# Edits to a nanobody designed against a BrnT family toxin

The starting design is a nanobody (VHH) with no reliably modelled position on its target, a bacterial BrnT family toxin. Every structure and outcome here reflects a computed view of the interface rather than a laboratory measurement.

Target sequence: MHWTWDPAKAEANRQKHGVSFPLAALVFEDPLHLSVPDPHLDSDRWRTIGLVGPVHLFVVHTGPEDAAPGEPVGRIISARRATAHERRAYEAGTL

Starting binder sequence: EVQLVESGGGLVQPGGSLRLSCAASGFDLVDGDLSWVRQAPGKGLEWVAVIKGDSGSIDYVDSVKGRFTISRDNAKKSLYLQMNSLRAEDTAVYYCARRVYYGSSGYATAYVRGQGTLVTVSS

Predicted structure:
């Protein structure tokens, strides 16, 4: 799985939320990460919650989509620490 | 219906060993990723070990590498965690968990876990 992003959006996110996109990409290494479609009607976006170290991160992204040749490719749009409600959903196993 | 039932927990002295078992029903073990996760008193969930359904690849959290071994027996529909050289910090409720994929795209995920088995490491 390969992650891309807009560098300007990555820097803005880091300033606003204190979360870098390279760190956010690590949520997908959590064997228990939860991914669900973003509820907006015409959105190709996903919401993923997972652990990176001791911290639950909440990541909005597109993909991953198959790219031939090569690995599936996704794009990170935003990342922040999960809320208490979102952490409880993570511990319940479903968003 | 998917079910996971953990057993094998108990009280053990530091340096001791325990073997946890997870009886699974309602799915083929190779059709999803299987994990052991733990929750220490007052703390959040921590994944401990994973075995990938498709590749059979295994990984561990760094704190247990060299001490814990995950394995599965597909014929018995069972997942195991052999825990050696136990430490007080390993005290937790241990759960086995299965990641499920769903939705029209197949990328949506959730997990199912059992009720857990308590491991207490204390002198």
């Amino acid at each position: 799985m390969h992650w891309t992003w807009d560098p300007a959006k990555a820097e803005a996110n880091r300033q606003k939320h204190g979360v870098s996109f390279p760190l956010a990409a690590l949520v997908f290494e959590d064997p228990l990460h939860l991914s669900v479609p973003d509820p907006h009607l015409d959105s190709d976006r996903w919401r993923t919650i997972g652990l990176v170290g001791p911290v639950h991160l909440f990541v909005v992204h597109t993909g991953p989509e198959d790219a031939a040749p090569g690995e599936p490719v996704g794009r990170i749009i935003s990342a922040r620490r999960a809320t208490a409600h979102e952490r409880r959903a993570y511990e319940a196993g479903t968003l | 219906e998917v079910q996971l039932v953990e057993s094998g927990g108990g009280l053990v002295q530091p340096g001791g060993s325990l073997r946890l078992s997870c009886a699974a029903s309602g799915f083929d073990l190779v059709d999803g990723d299987l994990s052991w996760v733990r929750q220490a008193p007052g703390k959040g969930l921590e994944w401990v070990a994973v075995i990938k359904g498709d590749s059979g690849s295994i990984d561990y959290v760094d704190s247990v590498k060299g001490r814990f071994t995950i394995s599965r027996d597909n014929a018995k529909k069972s997942l195991y965690l052999q825990m050696n050289s136990l430490r007080a910090e390993d005290t937790a409720v241990y759960y086995c968990a299965r990641r499920v994929y769903y939705g029209s795209s197949g990328y949506a995920t959730a997990y199912v876990r059992g009720q857990g088995t308590l491991v207490t490491v204390s002198s």

Numbering is sequential along each chain and follows no antibody scheme. Each mutant is made from the best design so far and compared with it, and only improvements are carried forward.

Mutant 1. The edit p.Tyr111Met replaces an aromatic ring in the binder's CDR3, whose contacts are undefined, with a flexible thioether. For this variant, predicted binding affinity declines. Its placement remains uncertain, so contacts cannot explain the loss.

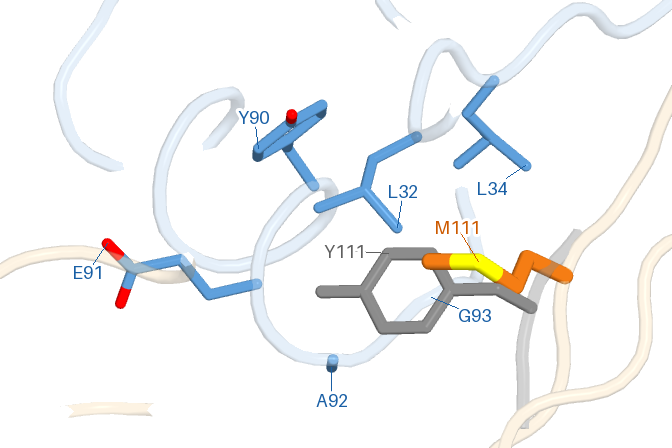
The p.Tyr111Met edit, with the old side chain gray, the new one orange, and target residues including Leu32, Leu34 and Gly93 blue. Throughout, dashed lines are the polar contacts of just the one model drawn; the text goes by what most predictions agree on, which may be fewer bonds.

Mutant 2. The edits p.Tyr107Asn and p.Thr109Ile alter CDR3 residues with no established partners. The modelled affinity, set against the starting design, comes out behind. No dependable binding position emerges, and the effects of the two edits cannot be separated.

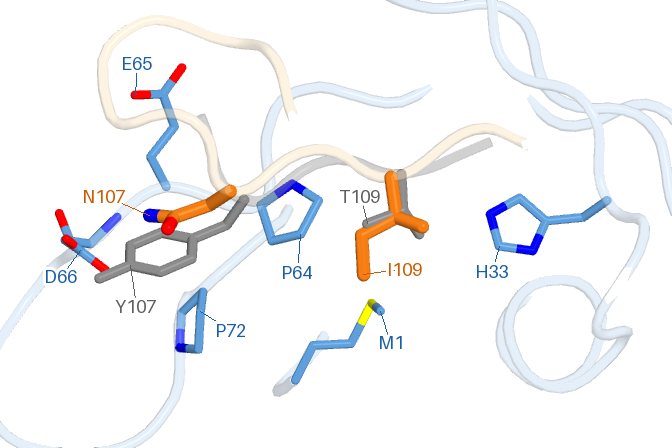
The p.Tyr107Asn and p.Thr109Ile edits with target His33, Pro64 and Glu65, the old binder overlaid on the new pose.

Mutant 3. The edits p.Val50Leu in CDR2 and p.Tyr111Thr in CDR3 also replace residues whose contacts are unknown. It would seem that the pair leaves predicted affinity for the target lower. The complex is again too uncertain to supply a reason.

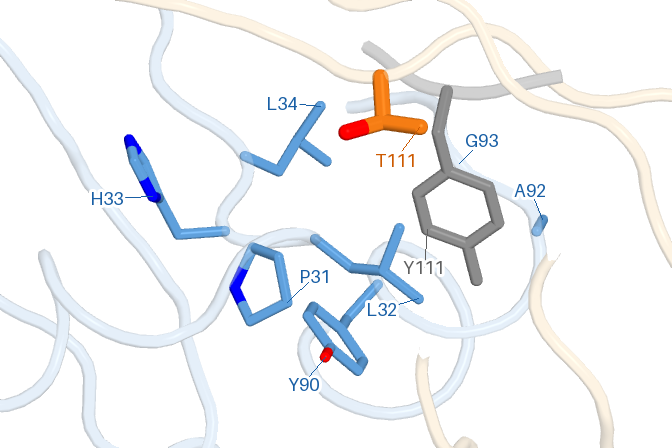
The p.Tyr111Thr edit with target Leu32, Leu34, Tyr90 and Gly93.

Mutant 4. In CDR3, p.Arg99Lys keeps a positive charge and p.Thr109Asn exchanges a hydroxyl-bearing side chain for an amide. Neither old residue has defined contacts. The modelled interface after these edits is plausibly more stable, and both are carried forward. The binder now takes a definite position. Its Lys99 rests against target Leu32 and hydrogen-bonds to the backbone of target His33, while its Asn109 forms a backbone-to-backbone hydrogen bond with target Leu95. These bonds may anchor the loop, but neither edit can be credited alone.

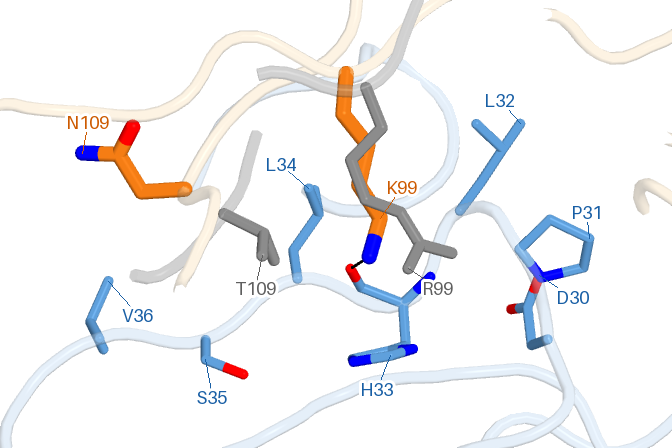
The p.Arg99Lys and p.Thr109Asn edits with target Asp30 through Val36.

Mutant 5. The edit p.Ser35Ile changes a CDR1 serine that only grazes target Pro31 and Leu32. The predicted grip of this variant on the target tightens, and the edit is kept. Binder Ile35 packs against target Pro31, although binder Ala97 loses its packing with target Leu32. A larger nonpolar side chain probably covers the proline ring better than a small hydroxyl can.

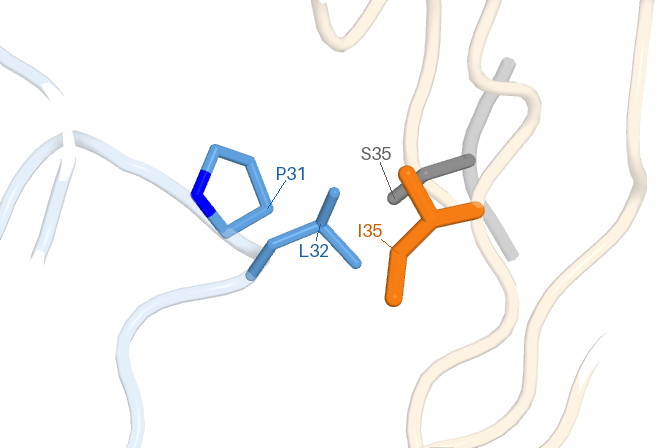
The p.Ser35Ile edit with target Pro31 and Leu32.

Mutant 6. The edit p.Tyr111Trp enlarges a ring that now lies against target Leu32, Leu34 and Gly93. The tyrosine also hydrogen-bonds to the target backbone at Tyr90 and Glu91, and its main chain pairs with that of Gly93. Predicted affinity for this variant stays the same. Tryptophan retains the packing and main-chain bond, and leans on target Glu91, but lacks the side-chain hydrogen bonds. The site appears to have room for a larger aromatic group.

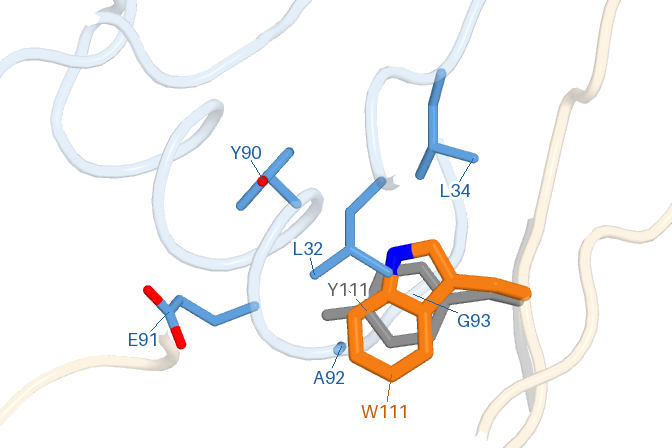
The p.Tyr111Trp edit with target Leu32, Leu34, Glu91 and Gly93.

Mutant 7. The edit p.Tyr111Phe removes only the hydroxyl that bonds to target Tyr90 and Glu91. For this variant, computed binding affinity holds steady. Phenylalanine keeps the other contacts, and binder Ile35 and Trp47 gain packing with target Leu32. The ring therefore seems to matter more than its hydroxyl.

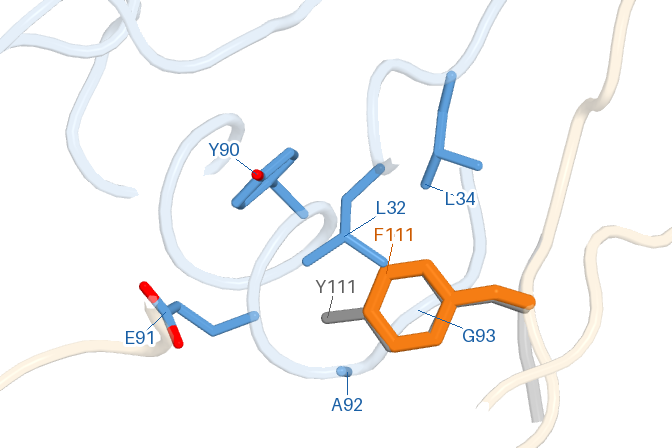
The p.Tyr111Phe edit with target Leu32, Leu34, Tyr90 and Glu91.

Mutant 8. The edit p.Tyr102Ile replaces a CDR3 ring touching target Pro37 and Trp46, while p.Tyr111Lys replaces the ring on target Leu32 and Leu34. The expected affinity, set against the best design so far, comes out far behind. Binder Ile102 has no lasting target contact. Binder Lys111 bonds to the target backbone at Leu32, Tyr90 and Gly93 but leaves Leu34, and binder Tyr107, Ala108 and Ala110 each lose a contact. Either edit could be responsible on this evidence.

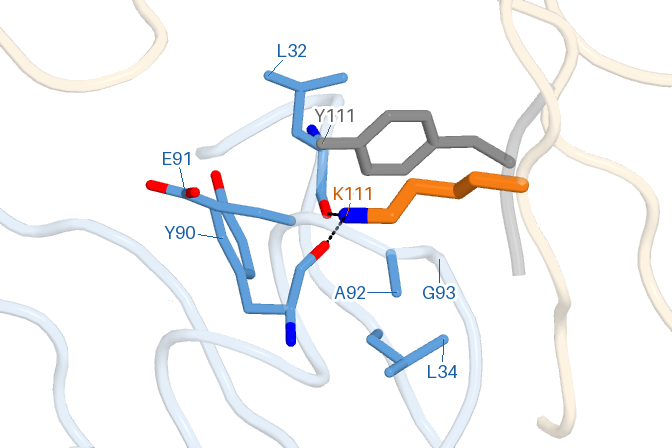
The p.Tyr111Lys edit with target Leu32, Leu34, Tyr90 and Gly93.

Mutant 9. The edit p.Tyr111Lys alone removes the ring from the same target leucines. It would seem that this leaves predicted affinity much lower. Lysine makes the same contacts as in mutant 8, while binder Tyr102 loses its packing and binder Ala108 its backbone bond to target Ser35. This edit suffices for a large loss, probably because a slender, charged side chain covers the nonpolar patch poorly.

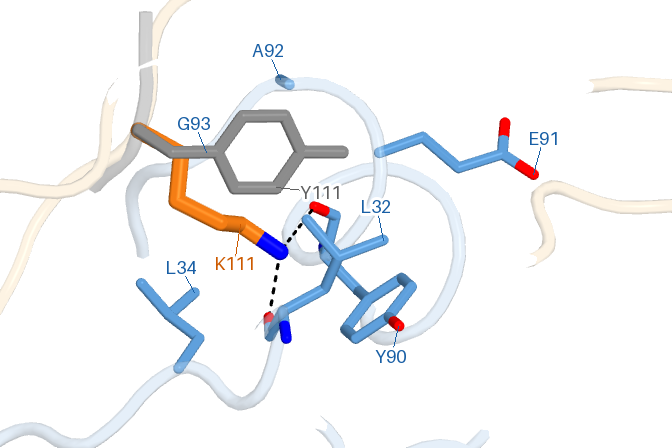
The p.Tyr111Lys edit with target Leu32, Leu34 and Tyr90 through Gly93.

Mutant 10. The edit p.Lys99Val shortens a residue that lies against target Leu32 and hydrogen-bonds to the target backbone at Pro31 and His33. The computed interface after this edit is plausibly far less stable. Valine merely brushes target Pro31. The likely reason is that it can neither donate those hydrogen bonds nor reach the leucine.

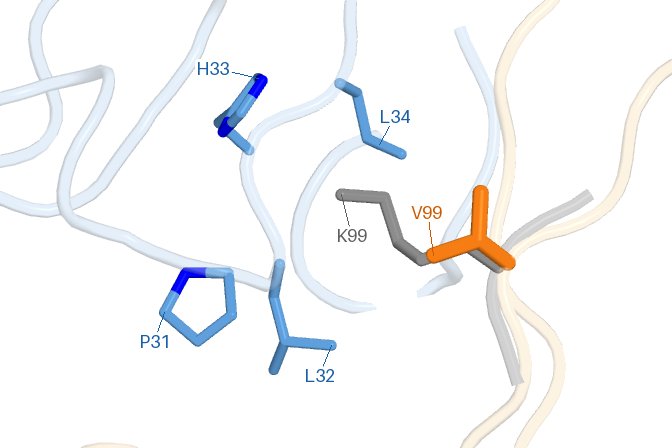
The p.Lys99Val edit with target Pro31 through Leu34.

Mutant 11. The edit p.Ala97Ile enlarges a CDR3 residue in marginal contact with target Leu32. The modelled grip on the target neither tightens nor loosens. Binder Ile97, Ile35 and Trp47 all gain packing with that leucine, while binder Leu45 parts from target Glu91. The gains and the loss may offset each other.

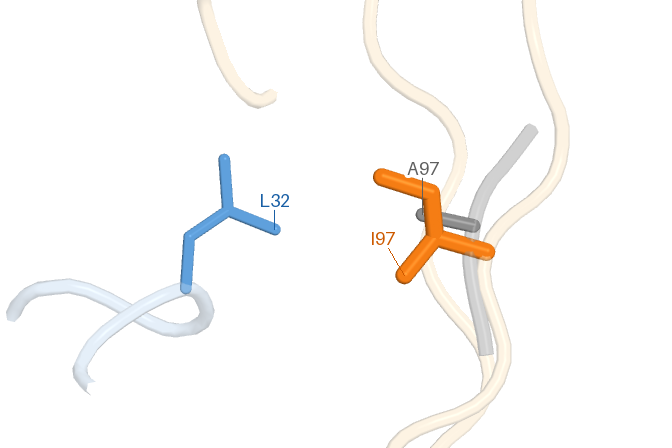
The p.Ala97Ile edit with target Leu32.

Mutant 12. The edit p.Asn109Thr restores the original residue where the binder backbone bonds to target Leu95, and p.Ala110Gly removes a methyl group at the contact with target Thr94. Predicted affinity for this variant is essentially unchanged. Binder Thr109 keeps the bond and meets target Val36, while binder Gly110 makes only glancing contacts. This hints, without isolating it, that binder Lys99 is the more important change in mutant 4.

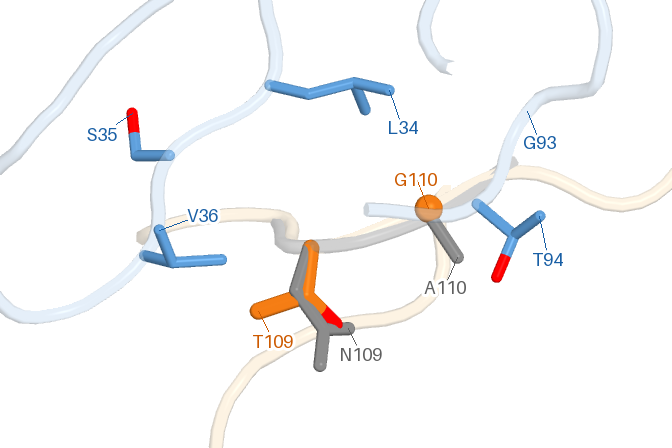
The p.Asn109Thr and p.Ala110Gly edits with target Leu34, Val36 and Thr94.

Mutant 13. The edits p.Ala108Leu and p.Asn109Tyr enlarge residues whose backbones bond to target Ser35 and Leu95, respectively. For this variant, expected binding affinity declines sharply. Binder Leu108 lies against target Trp46, while binder Tyr109 meets target His33 and takes over the bond to target Ser35. The bond to target Leu95 disappears, and binder Tyr102, Tyr107 and Ala110 each lose a contact. The added bulk probably displaces the loop, though each edit's share is unknown.

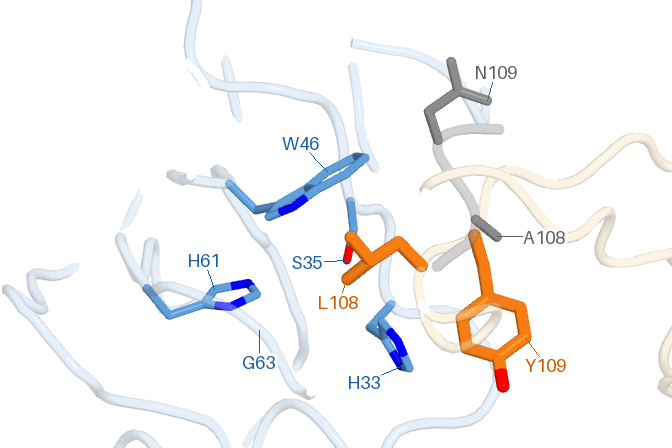
The p.Ala108Leu and p.Asn109Tyr edits with target His33, Ser35 and Trp46, the old binder overlaid on the new pose.

Mutant 14. The edit p.Tyr102Phe takes the hydroxyl from the ring touching target Pro37 and Trp46. The computed affinity, set against the best design so far, comes out even. Phenylalanine makes no persistent target contact, which suggests that the tyrosine's packing contributes little.

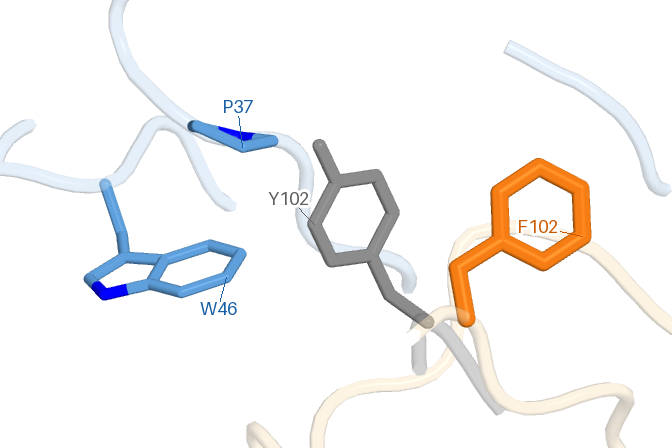
The p.Tyr102Phe edit with target Pro37 and Trp46.

Mutant 15. The edit p.Tyr111Pro replaces the residue that covers target Leu32 and Leu34 and pairs with the backbone of target Gly93. It would seem to leave modelled affinity far lower. Proline only skims target Gly93, and new hydrogen bonds from binder Lys99 and Tyr107 do not appear to compensate. Proline lacks both an aromatic ring and a backbone NH, which probably accounts for the loss.

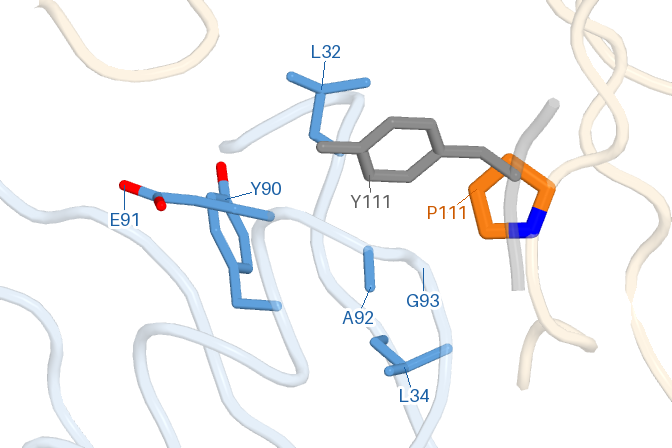
The p.Tyr111Pro edit with target Leu32, Leu34 and Gly93.

Mutant 16. The edit p.Lys99Phe puts a ring in place of the lysine bonded to target Pro31 and His33. The predicted interface is plausibly less stable. Phenylalanine still packs against target Leu32 but forms neither hydrogen bond, and binder Val50 leaves target Pro31. The retained packing may explain why the loss is smaller than with valine, while both results point to the value of the amine.

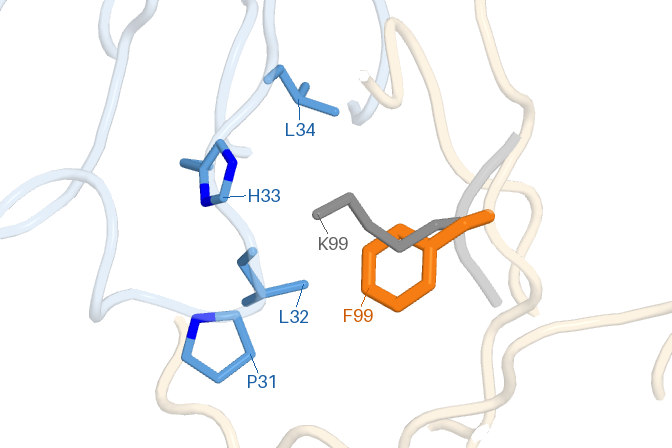
The p.Lys99Phe edit with target Pro31, Leu32 and His33.

Mutant 17. The edit p.Tyr102Glu substitutes an acid for the ring beside target Pro37 and Trp46. The expected grip on the target is neither tighter nor looser. Glutamate finds no regular partner, supporting the inference that this position is peripheral.

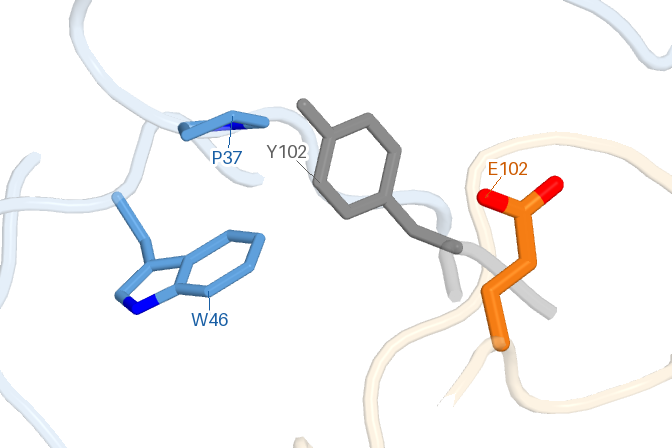
The p.Tyr102Glu edit with target Pro37 and Trp46.

Mutant 18. The edit p.Tyr111Ser keeps a hydroxyl but removes the ring lying on target Leu32, Leu34 and Gly93. Predicted affinity for this variant goes down steeply. The binder can no longer be placed reliably, which suggests that the aromatic ring helps to fix the whole binding arrangement.

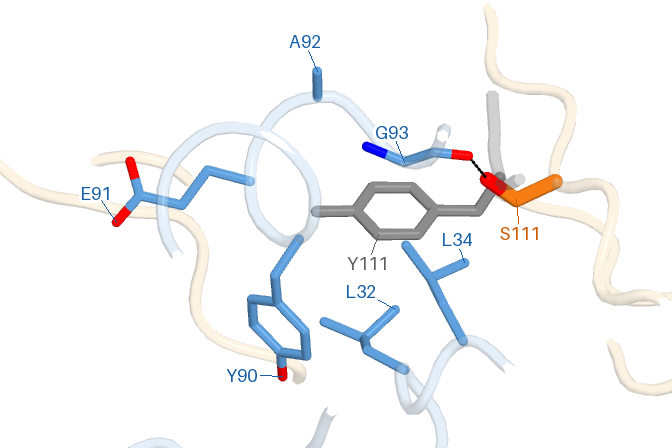
The p.Tyr111Ser edit with target Leu32, Leu34 and Gly93.

Mutant 19. The edit p.Tyr107Arg replaces a CDR3 tyrosine that touches target Ser35, Trp46, His61, Gly63 and Pro64 and hydrogen-bonds to the Gly63 backbone. For this variant, predicted binding affinity improves greatly, and the edit is kept. Arginine lies along target Trp46, Gly63 and Pro64 and bonds to the backbones of both Gly63 and Pro64. Binder Ile35 and Trp47 gain packing with target Leu32, and binder Lys99 adds a bond to target His33. Binder Tyr102 loses its packing, and binder Ala108 its backbone bond. The guanidinium group probably suits the carbonyls of this target loop, while the long side chain preserves much of the packing.

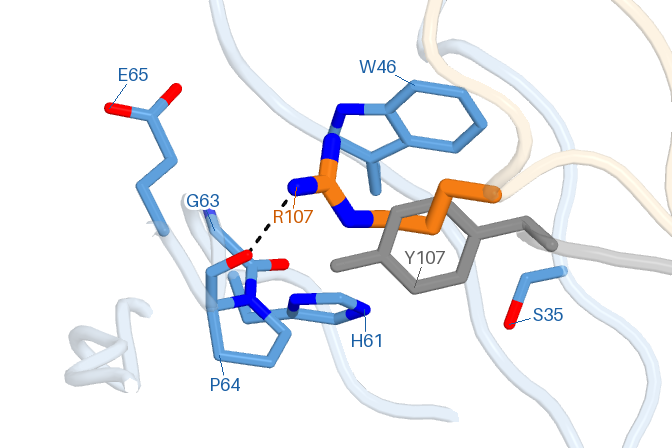
The p.Tyr107Arg edit with target Trp46, Gly63, Pro64 and Glu65.

The best design overall is mutant 19, which carries p.Ser35Ile, p.Arg99Lys, p.Tyr107Arg and p.Thr109Asn. Its interface is confidently modelled, and its predicted binding is far stronger than that of the starting design.

Final binder sequence: EVQLVESGGGLVQPGGSLRLSCAASGFDLVDGDLIWVRQAPGKGLEWVAVIKGDSGSIDYVDSVKGRFTISRDNAKKSLYLQMNSLRAEDTAVYYCARKVYYGSSGRANAYVRGQGTLVTVSS

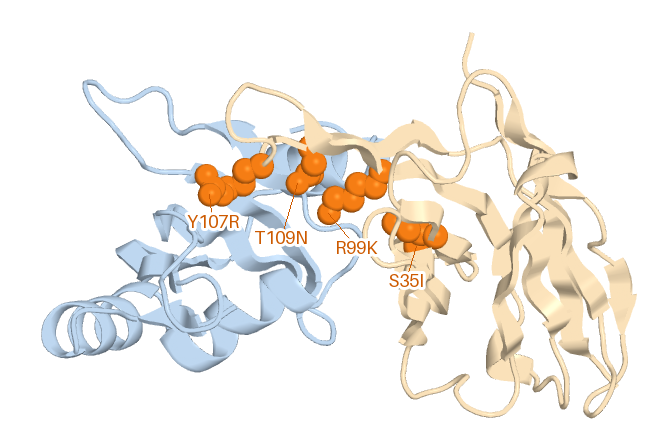
The whole final complex, with the target pale blue, the binder pale orange and side chains that differ from the start as orange spheres.

The predictions favor a binder that covers the target's nonpolar Pro31, Leu32 and Leu34 and offers hydrogen bonds to exposed target backbone. At binder position 111 they favor an aromatic ring, with tyrosine, phenylalanine and tryptophan about equal. They favor lysine at binder position 99, bonding to target Pro31 and His33, and arginine at binder position 107, bonding to target Gly63 and Pro64. Binder position 35 suits a nonpolar side chain such as isoleucine, which joins binder Val37, Trp47 and Val50 around target Pro31 and Leu32. In the final model, binder Asn109 also pairs with the target strand at Ser35, and binder Leu45 and Arg113 engage target Glu91.

The predictions argue against nonaromatic residues at binder position 111, nonpolar residues at 99, and bulky side chains at 108 and 109 together. Binder position 102 tolerates quite different side chains, and extra packing at binder position 97 brings no predicted gain.